Scientist: The target is aspartate dehydrogenase from Sporofaciens musculi, possibly a single domain of it: MFHLFRKTKINPVTEKYDPNIQKPVLRCSICTGEQVAGFKDLHTGKFTDIMLIRNEKDLEAFKEQYGVTELTKEF

The starting antibody Fv, with VH and VL each numbered sequentially, is: VH: QVQLVQSGAEVKKPGSSVKVSCKASGYSISSSMMHWVRQAPGQGLEWIGYIYPSFDVTEYNQNFKDKATITADESTNTAYMELSSLRSEDTAFYFCARRDSGNAYWGQGTTVTVSS VL: DIQLTQSPSSLSASVGDRVTMSCKSSQSLKNWFIDMDLLAWYQQKPGKAPKLLIYWADKLQSGVPSRFSGSGSGTDFTLTISSLQPEDIATYYCHQYGDLSTFGGGTKLEIK

The two are predicted to dock like this:
Amino acid sequence: MFHLFRKTKINPVTEKYDPNIQKPVLRCSICTGEQVAGFKDLHTGKFTDIMLIRNEKDLEAFKEQYGVTELTKEF
Amino acid sequence: QVQLVQSGAEVKKPGSSVKVSCKASGYSISSSMMHWVRQAPGQGLEWIGYIYPSFDVTEYNQNFKDKATITADESTNTAYMELSSLRSEDTAFYFCARRDSGNAYWGQGTTVTVSS
Amino acid sequence: DIQLTQSPSSLSASVGDRVTMSCKSSQSLKNWFIDMDLLAWYQQKPGKAPKLLIYWADKLQSGVPSRFSGSGSGTDFTLTISSLQPEDIATYYCHQYGDLSTFGGGTKLEIK
């Protein structure tokens, strides 16, 4: 039986974004309090929801996963 | 253009269950919260819970955790709320509701009546 | 869980009166990231779905008459109708949406 188990993960954030075509956004619902981190296409304006954000810890996890330093707030 | 259309009125006996549907048009339910709210006759609004389908996340008011089950079918753009072990106290209007960054949208409401 | 307490539970006033009603939260409603109070006010008439009047405690929703205003911050909030009109007969609910969701018990507004 072969085990595919890696002792270390030697990779950067595996789902990097392209800042030339998309920007990281925290979408903040005016009426429901939901906050969703994702990426907005700079050409089409389409938002892709990536992670539900319930607290600061969730936001930091998103930033680390995708190599994001700051997010634009959008409503 | 955004519209939420709920299933029709239900009359149920105590101990049974009911499943209320909320069909959305004008947007996809996948990437947004859908809330459920009830209002007993002559009473105030009571939040039941929400679903965010693309994350497969549901959250409930503590008072409804053993009463309500919220689901969604993204292929039909429809959310559902099922109430179990119905009692007379569950007699109410039930609303689905969705909000975006600029508006609040409510279904027309579904009356659920629980009587012998 | 956050509790919202509205007062008074009912209120009677004349057309043209200035009307105020209160909503108090058991916890601050200020959001950790956007620095806004996540409190809304709804108007509901019998047999109808609630209508959003105010969001972020003091922002008037599009299409709502300017006689409606919201004020307050943190835990204490007020809805004001500057000059009561006959069509303002309704029940008014505050709603917090910062930590799950909670409605206040409502203030029923009647015309004398």

Colleague: The structures, and whether each change helps or hurts binding, are computed predictions that no measurement has checked.

Scientist: What happens with VL Trp32 to His? In CDR-L1, the tryptophan hydrogen-bonds to target Gln35 and lies against Ile53, Asn55, Glu56 and Leu59.

Colleague: The prediction is about level, so the starting design remains the template. Histidine makes no steady contact, and VL Phe33 loses target Leu26 and Lys73, while VL Tyr97 picks up target Gly33. The contacts don't explain why these losses cost so little.

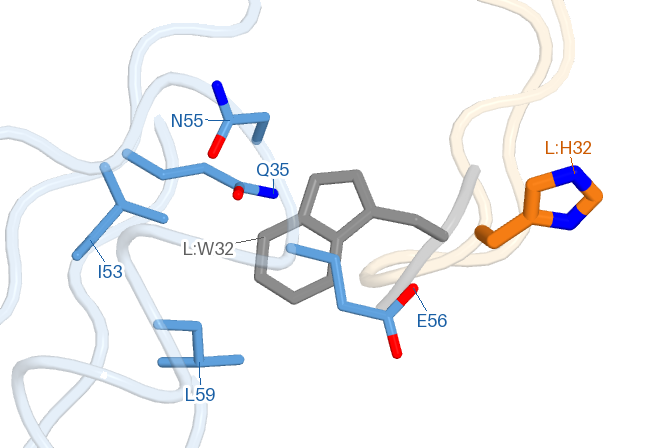
VL Trp32 to His, with the old side chain gray, the new one orange, and target Gln35, Ile53, Asn55, Glu56 and Leu59 blue. Each close-up shows one of several predicted models, with close polar atoms joined by dashes; some don't hold up in repeat predictions, and the text doesn't count them.

Scientist: And VL Met36 to Glu, where the methionine has no steady contact with the target?

Colleague: Predicted stability hardly changes, and the template keeps methionine. Glutamate finds no partner either, which probably explains why the charge is tolerated.

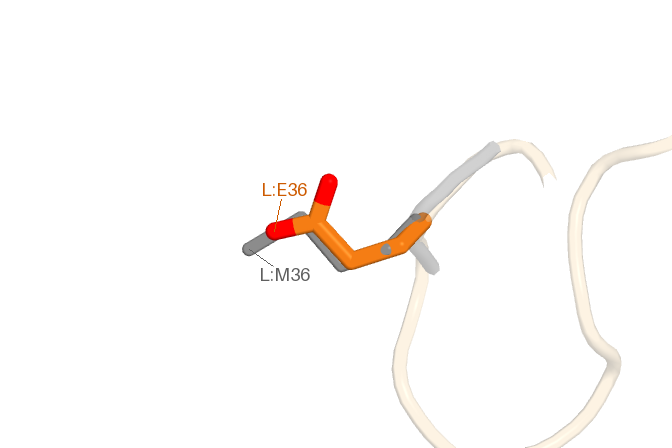
VL Met36 to Glu, with no target residue near enough to show.

Scientist: VH Gly102, in CDR-H3, only grazes target Ile30. What about Gly102 to Phe?

Colleague: It comes out even in the prediction, so glycine stays. The ring rests on target Ile30, while VH Ser31 loses its hydrogen bond to target Asp49. The gain and loss may offset each other.

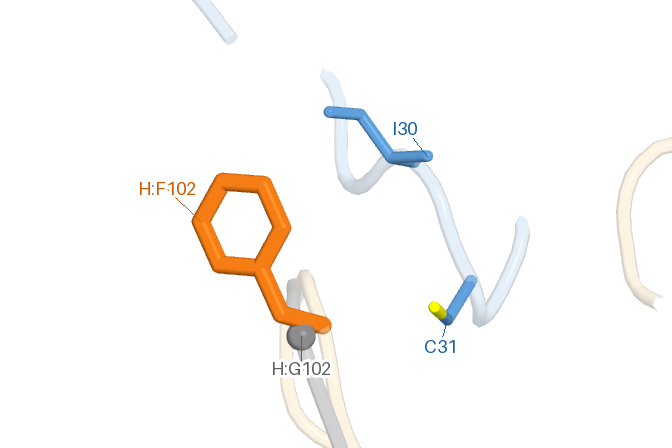
VH Gly102 to Phe beside target Ile30 and Cys31, with the old binder superimposed on the new pose.

Scientist: Take VH Tyr50 to Phe, VH Arg99 to Val and VL Phe33 to His together. The tyrosine brushes target Leu52. The arginine touches target Cys31 and Thr32, hydrogen-bonding to the Cys31 backbone. The phenylalanine meets target Leu26, Leu59 and Lys73, and its backbone bonds to Lys73.

Colleague: No clear change is predicted, and none is kept. VH Phe50 contacts target Thr32 and Glu34, VH Val99 contacts target Ile30 and Cys31, and VL His33 retains the old packing partners. The hydrogen bonds you mention disappear, as does one from VH Met33 to target Glu34. New packing may compensate, but the individual effects can't be separated.

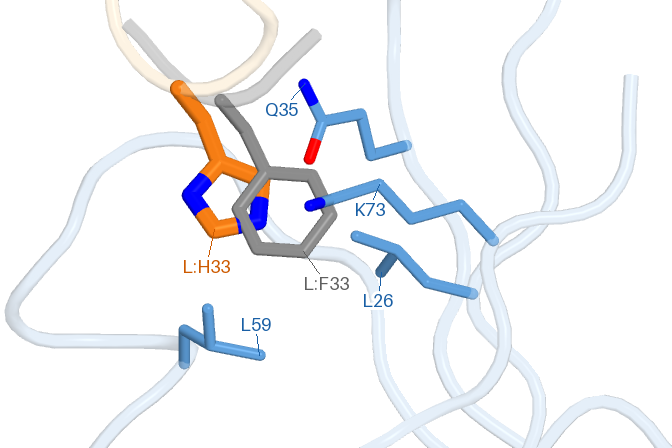
VL Phe33 to His among target Leu26, Gln35, Leu59 and Lys73.

Scientist: In CDR-H2, VH Ser54 hydrogen-bonds to target Asp49. How does Ser54 to Asn fare?

Colleague: It is predicted to stabilize the complex, and this mutant becomes the template. Asparagine keeps that bond, packs against target Arg6 and Asp49, and forms a backbone-to-backbone hydrogen bond with target Lys7. The longer polar side chain may let the loop hold Asp49 while engaging the target's N-terminal stretch. That apparently outweighs losing the VH Ser31 bond to target Asp49 and the VH Val57 contact with target Leu52.

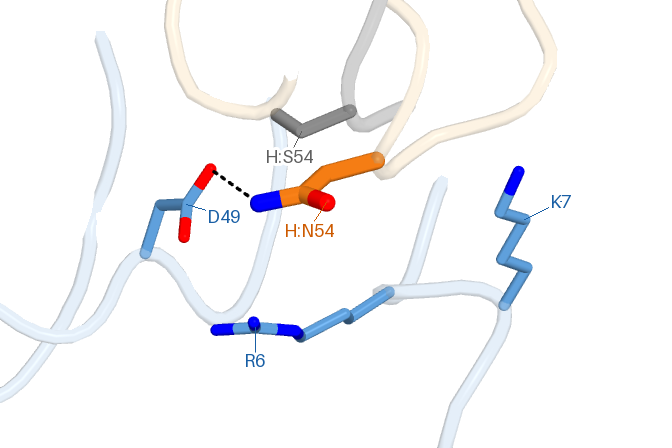
VH Ser54 to Asn with target Arg6, Lys7 and Asp49.

Scientist: What about VH Arg99 to Tyr? The arginine still sits against target Cys31 and Thr32 and bonds to the Cys31 backbone.

Colleague: Tyrosine comes out ahead in the prediction and is carried forward. It touches the same residues without the hydrogen bond, and VH Asn54 loses contact with target Arg6. A neutral ring may suit this uncharged part of the target loop better than a positive charge, which is costly to shield from water.

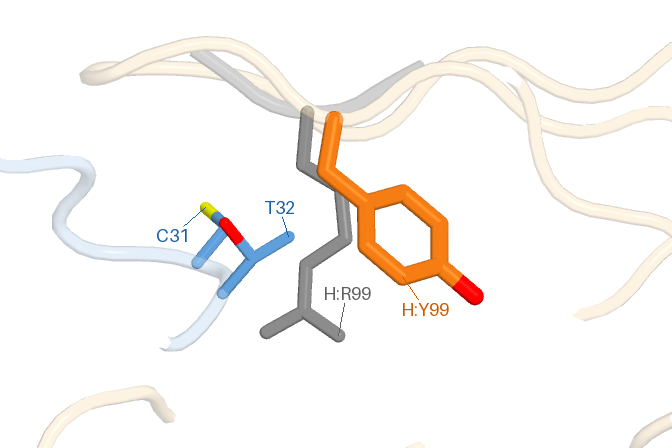
VH Arg99 to Tyr next to target Cys31 and Thr32.

Scientist: On this template, VL Trp32 lies against target Ile53, Asn55, Glu56 and Leu59. What does Trp32 to His do here?

Colleague: This time it is predicted to destabilize the complex, so tryptophan stays. Histidine again has no steady contact, and VL Phe33 again loses target Leu26 and Lys73. The smaller, more polar ring probably cannot cover this patch, though similar losses were tolerated earlier and the contacts don't show why the template matters.

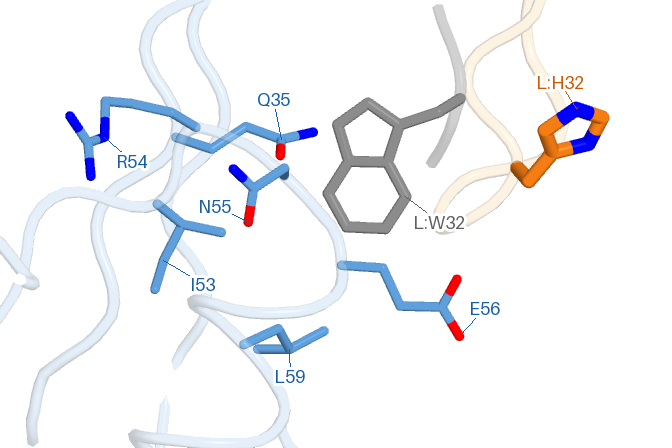
VL Trp32 to His near target Gln35, Ile53, Arg54, Asn55, Glu56 and Leu59.

Scientist: VH Ser101 rests against target Phe75. And Ser101 to Ile?

Colleague: That mutant comes out behind in the prediction and is dropped. Isoleucine touches target Ile30 as well as Phe75, and VH Asn54 regains target Arg6, so the contacts don't account for it. Perhaps a bulky, branched side chain strains CDR-H3.

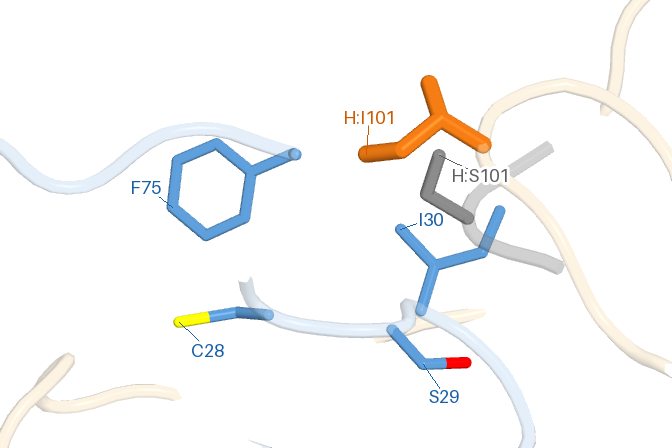
VH Ser101 to Ile with target Cys28, Ser29, Ile30 and Phe75.

Scientist: Consider VL Tyr97 to Lys, in CDR-L3. The tyrosine covers target Ile30, Cys31 and Thr32 and hydrogen-bonds to the Ile30 backbone, while its own backbone bonds to that of target Gly33.

Colleague: The prediction shows little difference, and tyrosine remains. Lysine keeps only target Thr32. VH Met33 loses its bond to target Glu34 and VH Tyr52 its packing there, while VL Leu38 gains target Gly33. The position seems more tolerant than its contacts suggest.

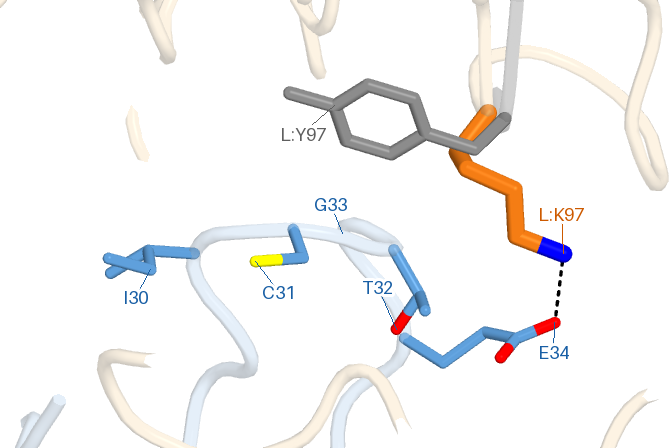
VL Tyr97 to Lys along target Ile30 through Glu34.

Scientist: What of VL Phe33 to Leu? The ring contacts target Leu26, Leu59 and Lys73, and the backbone bonds to Lys73.

Colleague: The prediction puts leucine ahead, and it joins the template. It keeps packing against target Leu26 and Lys73 but gives up Leu59 and the hydrogen bond, while VH Val57 reaches target His3. A smaller hydrophobic side chain may settle more easily here, although the contacts offer no clear reason.

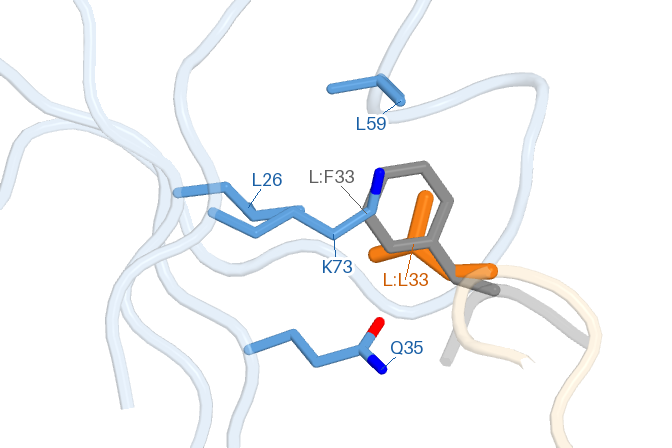
VL Phe33 to Leu among target Leu26, Gln35, Leu59 and Lys73.

Scientist: In CDR-H1, the backbone of VH Ser31 hydrogen-bonds to target Arg27. How about Ser31 to Thr?

Colleague: It is predicted to be roughly neutral, so serine stays. The bond survives, presumably because it doesn't depend on the side chain. VH Val57 loses target His3 at no evident cost.

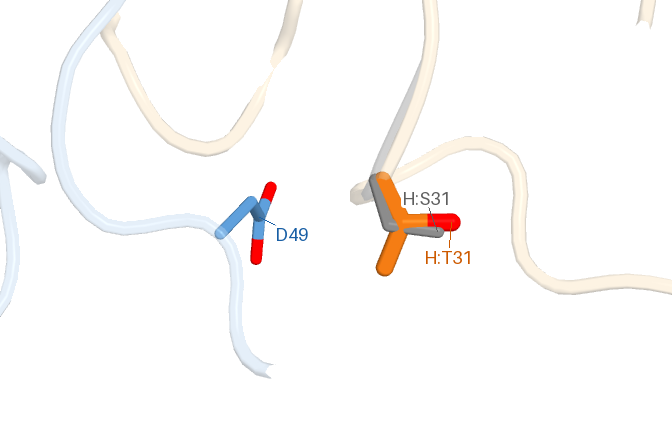
VH Ser31 to Thr near target Asp49.

Scientist: And VH Asn103 to Glu, where the asparagine just skims target Cys31?

Colleague: Mutant and template are about tied in the prediction, and the template stands. Glutamate has no steady contact, and VH Val57 again loses target His3. This side chain probably contributes little to the interface.

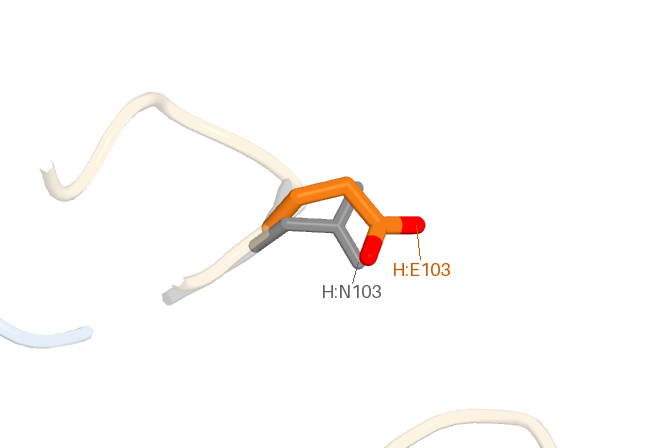
VH Asn103 to Glu, with no target residue close enough to draw.

Scientist: VH Phe55 sits among target Leu4, Phe5, Arg6, Val36, Asp49, Ile50, Met51 and Leu52. What does Phe55 to Tyr do?

Colleague: It is predicted to destabilize the complex greatly, so phenylalanine stays. Tyrosine hydrogen-bonds to target Asp49 but no longer packs against it or Val36. VH Ser31 and VH Tyr52 lose their bonds to target Arg27, and Tyr52 trades its bond to target Asp49 for one to Glu34. VH Asn54 regains target Arg6. Fitting a hydroxyl into this largely hydrophobic site likely disrupts the surrounding hydrogen bonds.

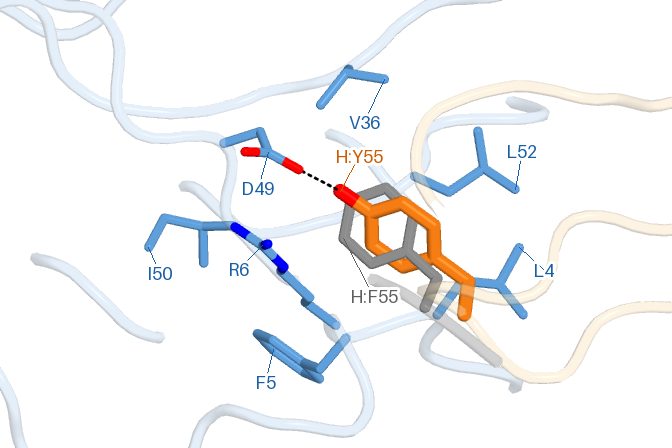
VH Phe55 to Tyr with target Leu4, Phe5, Arg6, Val36, Asp49, Ile50 and Leu52.

Scientist: Now combine VH Ser30 to Arg, VH Asn54 to Ser and VL Tyr97 to Gln. The serine grazes target Asp49, and the asparagine bonds to target Asp49 and the Lys7 backbone. The tyrosine covers target Ile30 through Thr32 and bonds to the Ile30 backbone.

Colleague: This mutant comes out far behind in the prediction and is discarded. VH Arg30 scarcely reaches target Asp49, though VH Ser54 and VH Ser31 bond to it. CDR-H2 loses its backbone bonds to target Lys7 and its packing against Phe5 and Glu34. VL Gln97 touches target Thr32 and forms a backbone bond with Gly33, but lets go of Ile30 and Cys31. Undoing the favorable asparagine plausibly contributes, but no single substitution can take the blame.

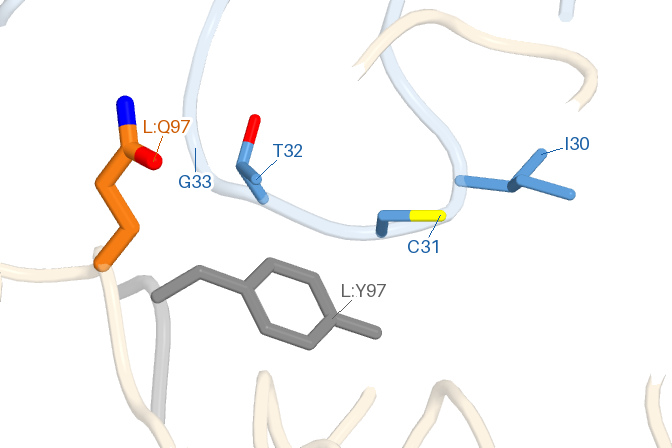
VL Tyr97 to Gln beside target Ile30, Cys31, Thr32 and Gly33.

Scientist: What about VH Tyr99 to Gly, VH Asn103 to Glu and VL Met36 to Glu together? The tyrosine rests on target Cys31 and Thr32, the asparagine skims Cys31, and the methionine has no steady partner.

Colleague: Together they are predicted to stabilize the complex, and all three enter the template. VH Gly99 lightly touches target Ser29, Cys31, Thr32 and Glu34, VH Glu103 brushes target Ile30 and Cys31, and VL Glu36 remains unengaged. VL Tyr97 gains target Gly33, and VH Val57 loses target Leu52. Each glutamate was neutral alone, VL Glu36 on an earlier template. That hints that glycine gives the target loop room, but the benefit may need the combination.

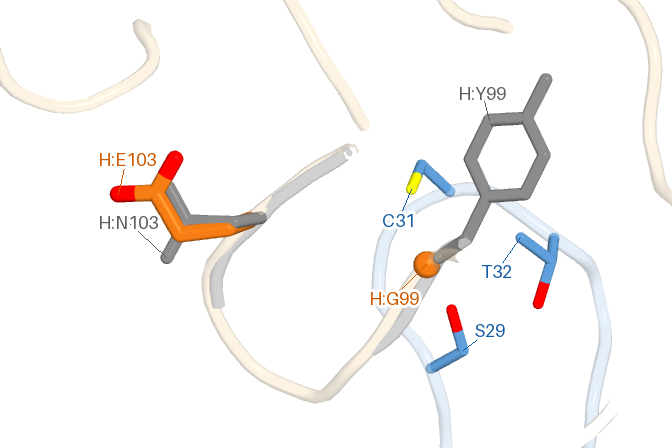
VH Tyr99 to Gly and VH Asn103 to Glu near target Ser29, Cys31 and Thr32.

Scientist: VH Gly102 still grazes target Ile30. How does Gly102 to Ala compare?

Colleague: It is essentially level in the prediction, so glycine is retained. Alanine also just brushes target Ile30. The VH Gly99 backbone gains a bond to target Ser29, perhaps offsetting CDR-H2's loss of its bonds to target Lys7 and its contact with Phe5.

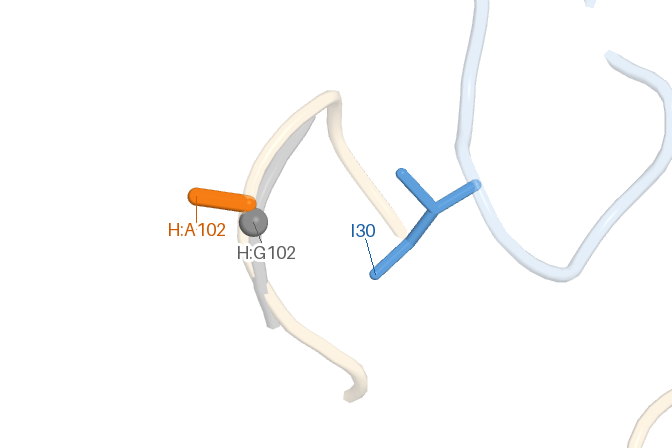
VH Gly102 to Ala beside target Ile30.

Scientist: And VH Gly99 to Thr, given the glycine's faint contact with target Ser29, Cys31, Thr32 and Glu34?

Colleague: Threonine comes out behind in the prediction and is not kept. It packs against target Cys31 and Thr32, and VL Trp56 gains a bond to the target Ile30 backbone. CDR-H2 loses target Lys7 and Phe5, but the previous mutant tolerated that. Size alone is a doubtful explanation, since tyrosine outdid arginine here. This template may depend on glycine's backbone flexibility.

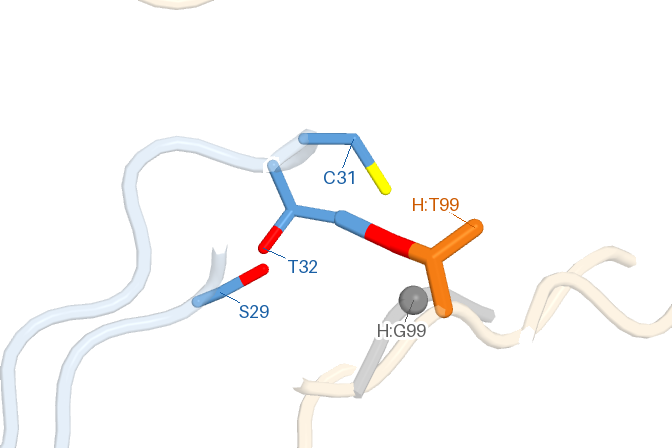
VH Gly99 to Thr with target Ser29, Cys31 and Thr32.

Scientist: VL Tyr97 now covers target Ile30 through Gly33 and bonds to the Ile30 backbone. What about Tyr97 to Phe?

Colleague: Predicted stability is much the same, and tyrosine stays. Phenylalanine still covers target Ile30, Cys31 and Thr32 but loses Gly33 and the hydrogen bond, suggesting that the hydroxyl adds little.

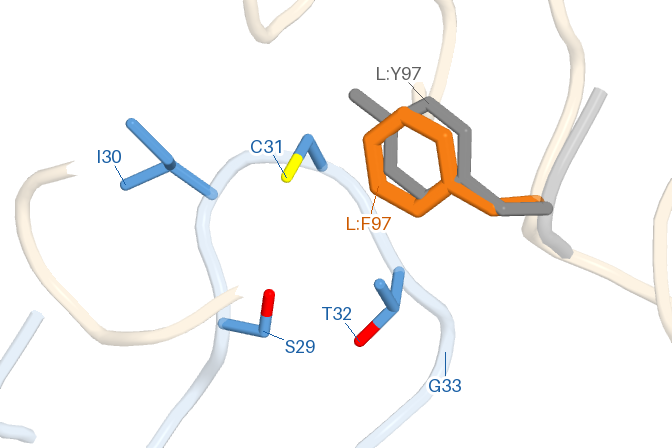
VL Tyr97 to Phe along target Ser29 through Gly33.

Scientist: Which design is best overall?

Colleague: It carries VH Ser54 to Asn, Arg99 to Gly and Asn103 to Glu, plus VL Phe33 to Leu and Met36 to Glu. It comes out far ahead of the start in the prediction, with a confidently modelled interface: VH: QVQLVQSGAEVKKPGSSVKVSCKASGYSISSSMMHWVRQAPGQGLEWIGYIYPNFDVTEYNQNFKDKATITADESTNTAYMELSSLRSEDTAFYFCARGDSGEAYWGQGTTVTVSS VL: DIQLTQSPSSLSASVGDRVTMSCKSSQSLKNWLIDEDLLAWYQQKPGKAPKLLIYWADKLQSGVPSRFSGSGSGTDFTLTISSLQPEDIATYYCHQYGDLSTFGGGTKLEIK

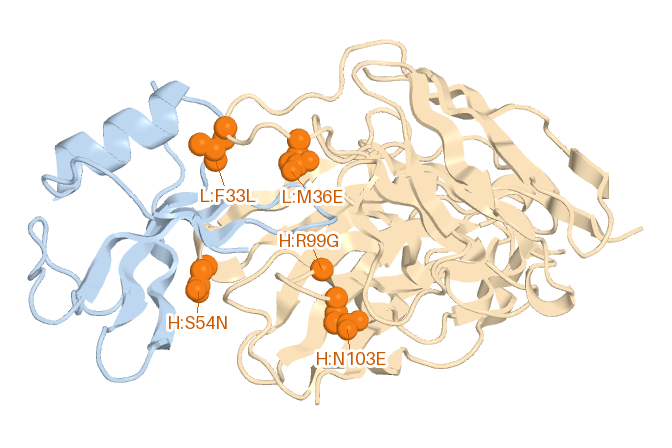
The final complex, with the target pale blue, the binder pale orange and side chains that differ from the start as orange spheres.

Scientist: So what does this target want from a binder?

Colleague: The predictions favor a CDR-H2 built around VH Phe55, a ring with no hydroxyl, set against target Phe5, Arg6, Val36 and Asp49 through Leu52. Around it, VH Asn54 bonds to target Asp49 and the Lys7 backbone, and VH Tyr52 to target Arg27 and Asp49. VH Glu74 forms a salt bridge with target Lys7, though neither it nor Tyr52 was varied.

In CDR-L1, they favor a large aromatic, VL Trp32, against target Ile53, Asn55, Glu56 and Leu59, and a smaller hydrophobic residue, VL Leu33, against target Leu26 and Lys73. VL Tyr55, Trp56 and Tyr97 surround target Ile30, although Tyr97 tolerates phenylalanine or lysine. In the final CDR-H3, they favor the small VH Gly99 and Ser101.

They argue against tyrosine at VH 55 above all, and against threonine at VH 99, isoleucine at VH 101 and, on an improved template, histidine at VL 32. Extra contact from CDR-H3 to the target's Ile30 loop does not by itself improve predicted binding.